# Changing a minibinder against a Bacteriovoracales single-stranded DNA-binding protein

A methionine, forming a one-residue break between two strands, marked the binding site on the target, a single-stranded DNA-binding protein from Bacteriovoracales. The starting design, an 84-residue minibinder, paired its first strand with the target strand just beyond this methionine and added contacts from its sheet, a loop and a helix. All structures and binding outcomes here were predicted by computation, and none came from an assay.

Target sequence: MSFSQIIIVGHLGADPDLKYTKSQTPVINLSVGSHERLRPTDPKDKKPKTYWHKCRKFGKLAETYKSMLKKGDKVFLKGQLVYDSWEDRSGRHHKDAIIEIDYLEKMHYENVTIDLGE

Starting binder sequence: GSRILELPVFYVRKGNEYHVVVEFKDGSEILAEVEMDGDDADVELYKIEDNNLITEDNVIEDPEEYEEYKEIVLKVIKELKAKQ

This is the structural model for those sequences.
């Protein structure tokens, strides 16, 4: 059996979007973005691309994420890539890539000084 | 002589578990997943590259590179523990 886990280090592009299923299960939808790493050889006026990932979590943690997260927060996320298939009102089929969240935490920042010695 | 590094670090700490992102002066970044066990540590290291979507393809497996980054990461964690 093949299995892969996806890790994202990124930031929220919008406030979390909390919704409820027909059965009243909470679901949080997050847009998690990461910026392209610019290289020294890139043009100086190049702006980094932002890569946006759709992420979601079902259950009681969804409500917790709504209260603890906001646009701009830096997050560490582990999840699994799944595909949501749906049909629009015109009968067209869509397949959205979504990361189902297993683990998410806000990251803290610290400027750390270390001594490597010689 | 002494080699002093000042490093921007983003991190999560949950008990003995650390997730640490270290940014180096050349713009490169690594992610470390660390489980501390007393004086020992289980460390897995990833290169953070363009799209920032990190998978098994990003694992740092070169022994020399791994040991260099591991030393830095463990020193960073020691400093984080002292501050938090």
């Amino acid at each position: 059996m093949s299995f892969s886990q996806i890790i994202i280090v990124g930031h929220l592009g919008a406030d979390p979007d909390l919704k409820y299923t027909k059965s009243q299960t909470p679901v949080i939808n997050l847009s998690v973005g990461s910026h392209e790493r610019l290289r020294p050889t890139d043009p100086k006026d190049k702006k980094p691309k932002t890569y946006w990932h759709k992420c979601r979590k079902f259950g009681k943690l969804a409500e917790t994420y709504k209260s603890m997260l906001k646009k701009g927060d830096k997050v560490f996320l582990k999840g699994q890539l799944v595909y949501d298939s749906w049909e629009d009102r015109s009968g067209r089929h869509h397949k959205d890539a979504i990361i189902e969240i297993d683990y998410l935490e806000k990251m803290h920042y610290e400027n750390v000084t270390i001594d490597l010695g010689e | 002589g002494s080699r002093i590094l000042e490093l921007p670090v983003f991190y999560v700490r949950k008990g003995n578990e650390y997730h640490v992102v270290v940014e180096f002066k050349d713009g490169s970044e690594i992610l470390a997943e660390v489980e501390m066990d007393g004086d020992d540590a289980d460390v897995e290291l990833y290169k953070i590259e363009d799209n920032n979507l990190i998978t098994e393809d990003n694992v740092i497996e070169d022994p020399e590179e791994y040991e260099e980054y591991k030393e830095i990461v463990l020193k960073v964690i020691k400093e984080l523990k002292a501050k938090q």

Each mutant was made from the template, meaning the best design up to that point, and compared with it.

## 1. E6I+Y46N

Binder Glu6, in the first strand, hydrogen-bonded to target Asn111, and binder Tyr46, in the fourth, rested on target Ile7. Built from the starting design, this mutant was predicted to be much the weaker binder.

Ile6 only grazed the target, Asn46 made no lasting contact, and binder Leu31 also left target Ile7. Losing the hydrogen bond, uncovering the isoleucine, or both may have been responsible.

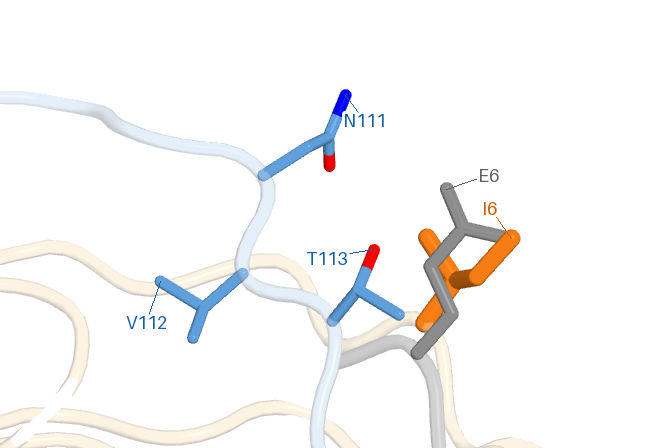
E6I beside target Asn111, Val112 and Thr113, with the old side chain gray, the new one orange and target residues blue. Only one of the repeated predictions is pictured each time, with dashes for its possible hydrogen bonds; the text follows the consensus of the predictions, so the two can differ.

## 2. I48E+Q84Y

Binder Ile48, in a loop, brushed target Arg37, while the binder's terminal Gln84 had no steady partner. The predicted effect of the pair was much weaker binding.

Neither new side chain engaged the target, but binder Ile54 lost its backbone bond to target Ile7, and binder Asn51 left target Tyr51. This suggested an indirect disturbance of the binder's loop.

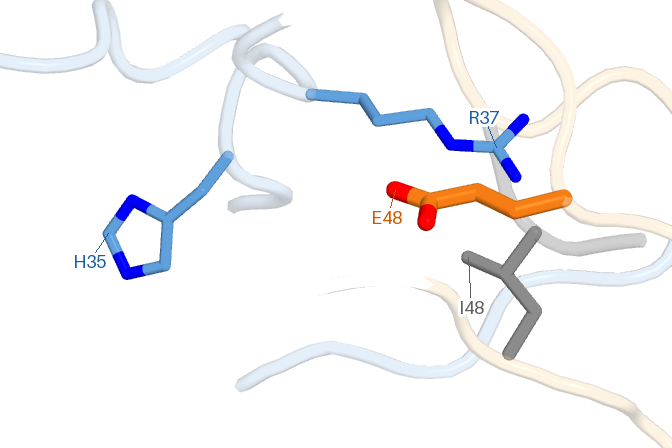
I48E with target His35 and Arg37.

## 3. V12L+I48F

Binder Val12, in the first strand, lay against target Glu105 and Met107, and binder Ile48 skimmed target Arg37. The computed effect on binding was strongly detrimental.

Leu12 touched target Phe76 and Met107, Phe48 found no partner, and binder Lys14 lost its salt bridge to target Glu105. Extra bulk may have shifted either the strand or the loop.

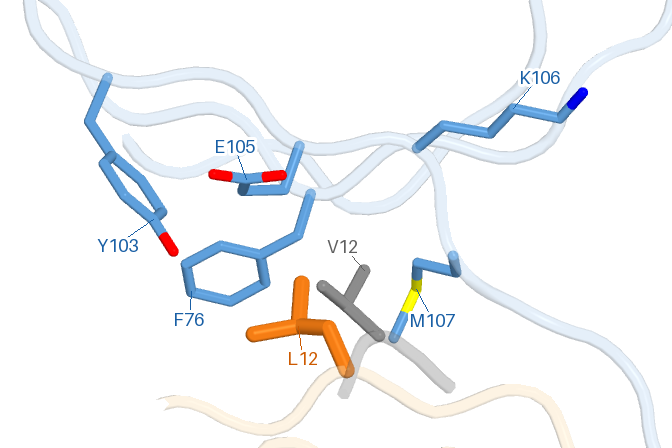
V12L among target Phe76, Glu105 and Met107.

## 4. N52I+I54M

In the binder's loop, Asn52 touched target Ser34, and Ile54 held target Ile7 through both packing and a backbone hydrogen bond. The modelled interface was plausibly less stable after these changes.

Ile52 moved onto target His53 and Met54 onto target Ile6, without the backbone bond. The new hydrophobic contacts apparently could not make up for the loop's former fit.

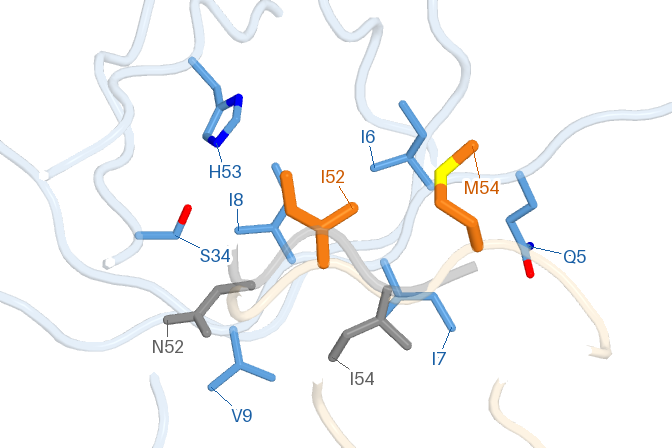
N52I+I54M near target Ile6, Ile7, Ser34 and His53.

## 5. L7N+I48S

Binder Leu7 paired its backbone with target Val112 and leaned on target Ile114, while binder Ile48 just reached target Arg37. Relative to the template, the mutant was predicted to bind far worse.

Asn7 kept the pairing but lost the packing, and Ser48 made no stable contact. A polar amide probably suited this hydrophobic strand face poorly, although the loop change may also have contributed.

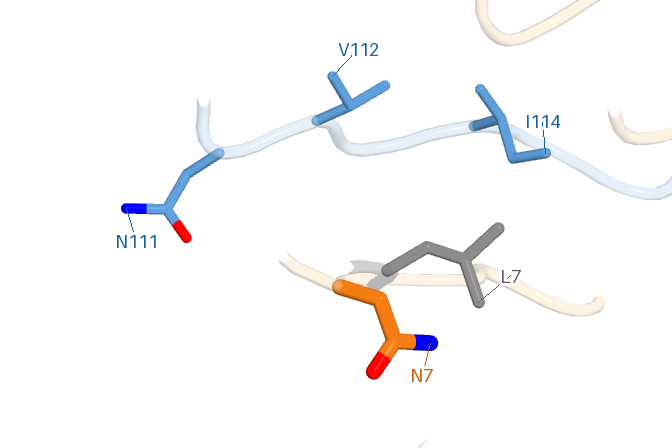
L7N opposite target Asn111, Val112 and Ile114.

## 6. E68Y

Binder Glu68, in the helix, had no persistent contact with the target. With tyrosine there, affinity was expected to hold about steady, and the template was kept.

Tyr68 did not engage the target either, which probably explained why exchanging a charge for a ring mattered so little.

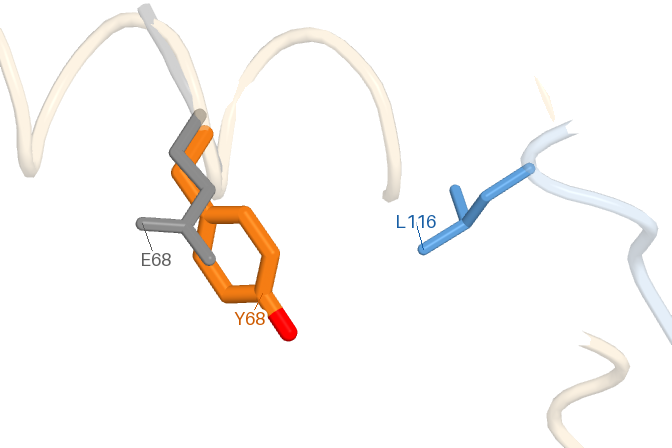
E68Y with target Leu116.

## 7. N51D

Binder Asn51, in the loop, rested on target Tyr51 and made a backbone hydrogen bond to target Ser34. The mutant was predicted to be the stronger binder and became the template.

Asp51 stayed on target Tyr51, but its backbone bond moved to target His53, and binder Asp50 settled against target Glu36 despite their like charges. Replacing an amide with a similarly sized carboxylate seemed to reseat the loop favorably, though a few contacts elsewhere were lost.

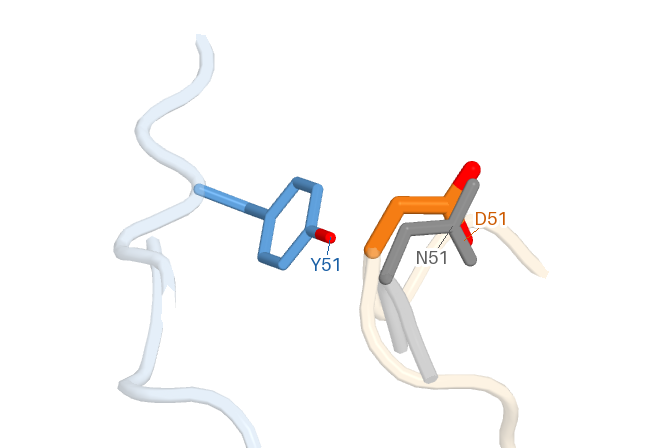
N51D beside target Tyr51.

## 8. Y11Q+V76L

Binder Tyr11 paired with and lay against target His108, and binder Val76, in the helix, touched target Val112 and Ile114. The predicted effect was weaker binding than with the N51D template.

Gln11 retained only the backbone bond. Leu76 kept both partners, but binder Leu7 came off target Ile114. Loss of the ring or crowding by the larger leucine could each account for the result.

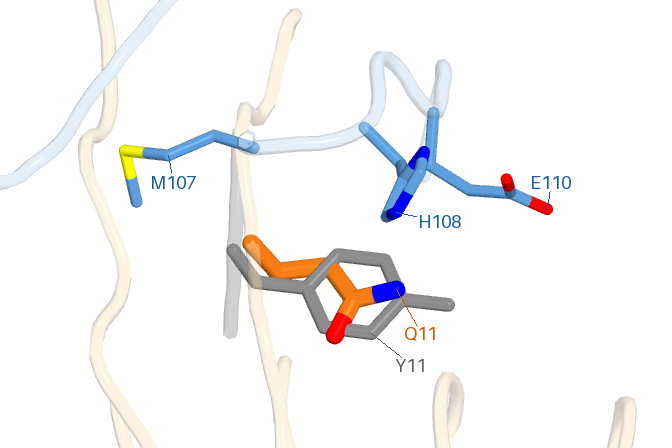
Y11Q near target Met107, His108 and Glu110.

## 9. K14R+L53S

Binder Lys14 formed a salt bridge with target Glu105, and binder Leu53, in the loop, nestled against target Ile8 and His53. The predicted effect on binding was severely detrimental.

Arg14 gave up the bridge to lie on target Tyr103, and Ser53 scarcely reached target Ile7. The binder thus lost both a charge pair and a hydrophobic anchor, either of which may have been costly.

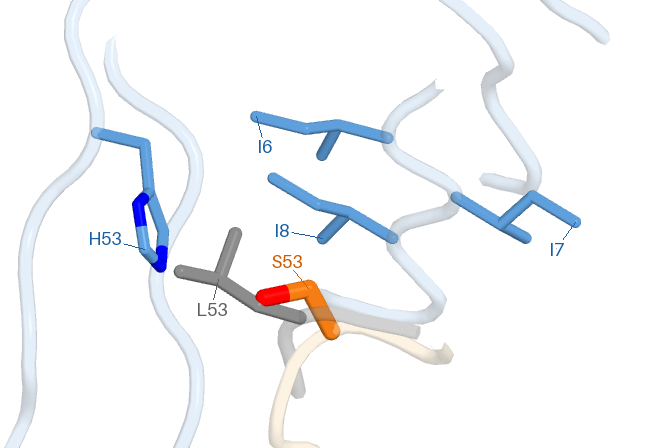
L53S with target Ile6, Ile7, Ile8 and His53.

## 10. R3F

Binder Arg3, at the start of the first strand, made backbone bonds to target Leu116 and Gly117 and lay against that leucine. The modelled interface was plausibly as stable as before, so the change was not adopted.

Phe3 lost the bond to target Gly117 but kept both contacts with target Leu116, which evidently did not need a positive charge.

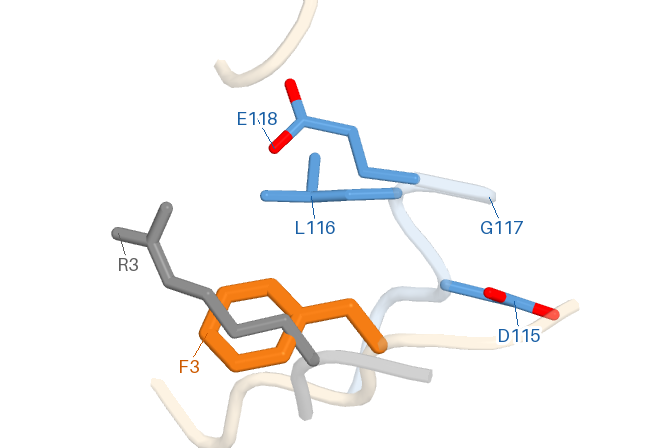
R3F alongside target Asp115, Leu116 and Gly117.

## 11. L31W+I54L

Binder Leu31, in the third strand, covered target Ile7 and Phe76, and binder Ile54 packed and paired with the same isoleucine. Compared with the template, this mutant was expected to bind far worse.

Trp31 shifted to target Val9, which binder Val21 no longer touched, and Leu54 lost its hold on the target. The indole may have been too large, or the loop may have needed a β-branched residue to keep its extended shape.

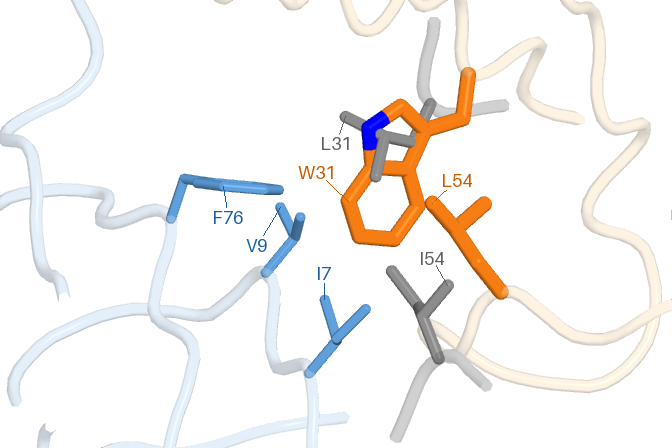
L31W+I54L around target Ile7, Val9 and Phe76.

## 12. F10I

Binder Phe10, in the first strand, sat among target Lys74, Met107 and Tyr109. With isoleucine in its place, predicted affinity fell sharply.

Ile10 still met target Lys74 and Met107 but missed Tyr109, and a salt bridge from binder Glu23 to target Arg37 also disappeared. The shorter side chain probably filled this spot less well than a broad aromatic ring.

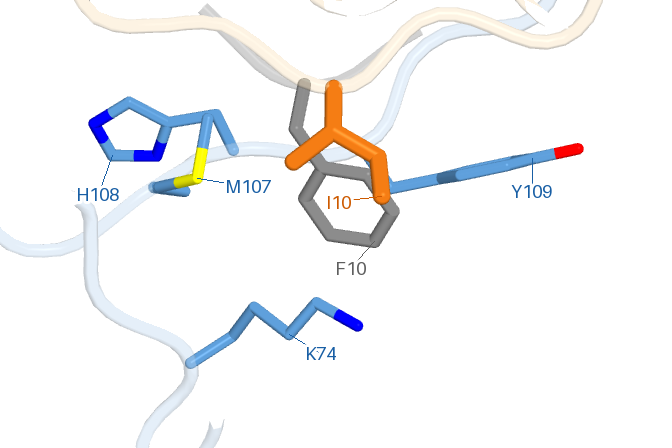
F10I among target Lys74, Met107, His108 and Tyr109.

## 13. K83R

Binder Lys83, at the end of the helix, lay against target Glu110 in a salt bridge. The mutant was computed to be neither a stronger nor a weaker binder, and the template stayed.

Arg83 preserved the bridge and hydrogen-bonded to the backbone of target Asn111. Either positive side chain appeared adequate.

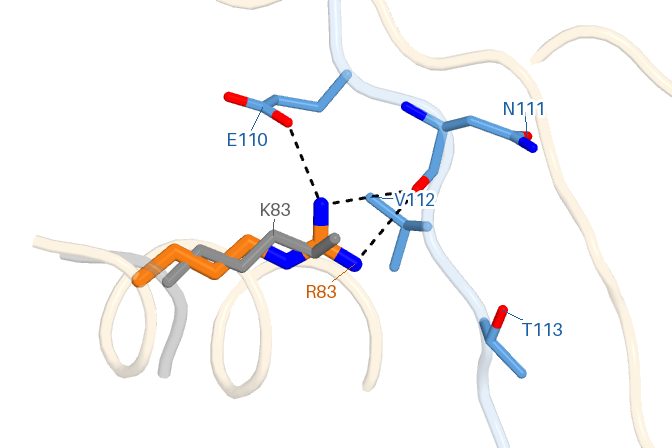
K83R near target Glu110 and Asn111.

## 14. E71R

Binder Glu71, in the helix, made only glancing contact with target Leu116. The expected effect was little difference in binding, and the change was not carried forward.

Arg71 lay along that leucine and bonded to its backbone, but binder Arg3 and Glu6 lost their bonds to target Gly117 and Asn111, respectively. The gains and losses may have cancelled.

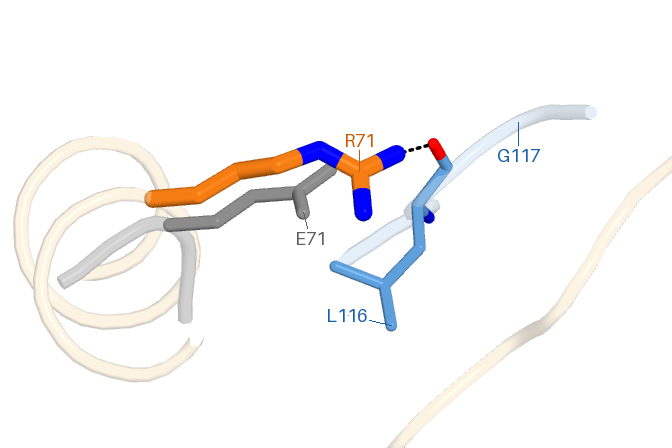
E71R beside target Leu116 and Gly117.

## 15. L5I+F10L

Binder Leu5 paired with target Ile114 and touched both it and target Leu116, while binder Phe10 met target Lys74, Met107 and Tyr109. The modelled effect on binding was detrimental.

Both new residues kept those partners, so their own contacts did not explain the result. Elsewhere, binder Val21 left target Met107 and binder Glu23 lost its bridge to target Arg37, perhaps reflecting a poorer overall fit.

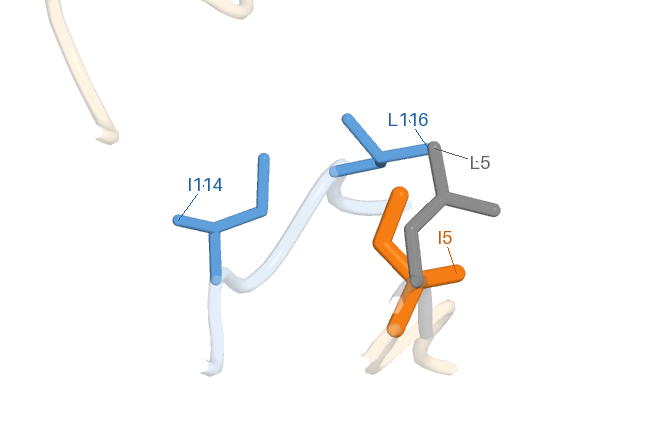
L5I opposite target Ile114 and Leu116.

## 16. R3N

Binder Arg3 rested on target Leu116, with backbone bonds to it and to target Gly117. With asparagine there, affinity was predicted to stay about level, leaving the template in place.

Asn3, like Phe3 before it, retained only the contacts with target Leu116. That three such different side chains performed alike suggested this position worked mainly through its backbone.

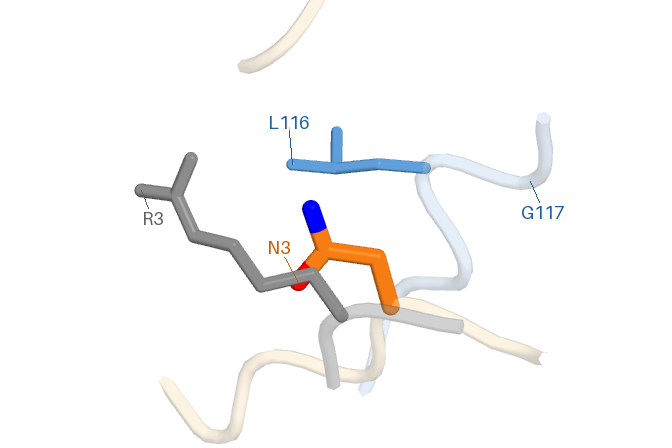
R3N next to target Leu116 and Gly117.

## 17. F10W+N52G

Binder Phe10 touched target Lys74, Met107 and Tyr109, and in this template binder Asn52 hydrogen-bonded to target Ser34 and the backbone of target Val9. The mutant was predicted to bind better than the template, and replaced it.

Trp10 kept all three partners and added target His108. Gly52 bonded to target Val9 and Ser34 through its own backbone, while binder Asp50 gained a backbone bond to target Ser34 and a salt bridge to target Arg39. The larger ring may have covered more surface, and glycine's flexibility may have let the loop sit closer, but neither change was tested alone.

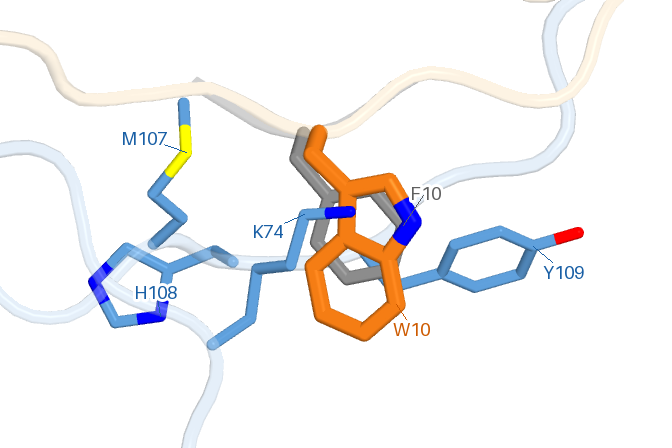
F10W among target Lys74, Met107, His108 and Tyr109.

## The final design

The best design carried F10W+N51D+N52G. It was predicted to bind far better than the starting design, with a confidently modelled interface.

Final binder sequence: GSRILELPVWYVRKGNEYHVVVEFKDGSEILAEVEMDGDDADVELYKIEDDGLITEDNVIEDPEEYEEYKEIVLKVIKELKAKQ

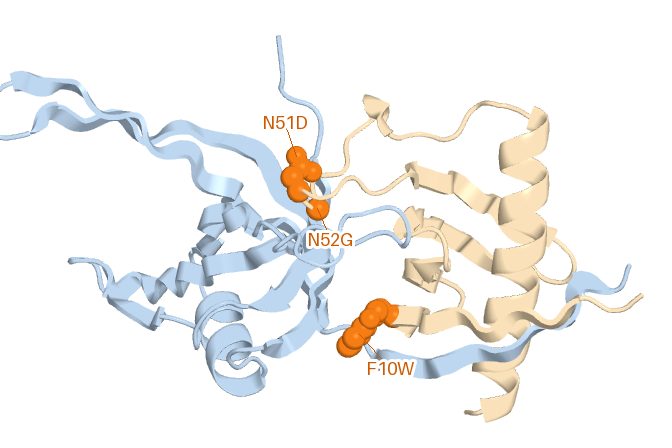
The whole final complex, with the target pale blue, the binder pale orange and the side chains changed by F10W+N51D+N52G as orange spheres.

## What this target wanted from a binder

The predictions favored a first strand whose residues 3, 5, 7, 9 and 11 paired with the target backbone from His108 to Gly117. Hydrophobic side chains on that strand and the helix, including binder Leu5, Leu7 and Val76, covered target Val112, Ile114 and Leu116. Binder position 10 did best with a large aromatic ring against target Met107 and its neighbors. Binder Lys14 and either lysine or arginine at position 83 supplied positive charges for target Glu105 and Glu110.

In the binder's loop, the predictions favored Asp51, Gly52 (tested only with Trp10), a hydrophobic Leu53, and Ile54 paired with target Ile7. Binder positions 3, 68 and 71 tolerated the replacements tried, without gain.

The clearest change to avoid was the smaller, branched isoleucine at binder position 10. The predictions also disfavored polar residues at binder positions 7, 11, 46 and 53, added bulk at 12, 31 and 76, and replacement of Glu6, Lys14, Ile48 or Ile54. Each of those came with a second change, so their individual costs remained uncertain.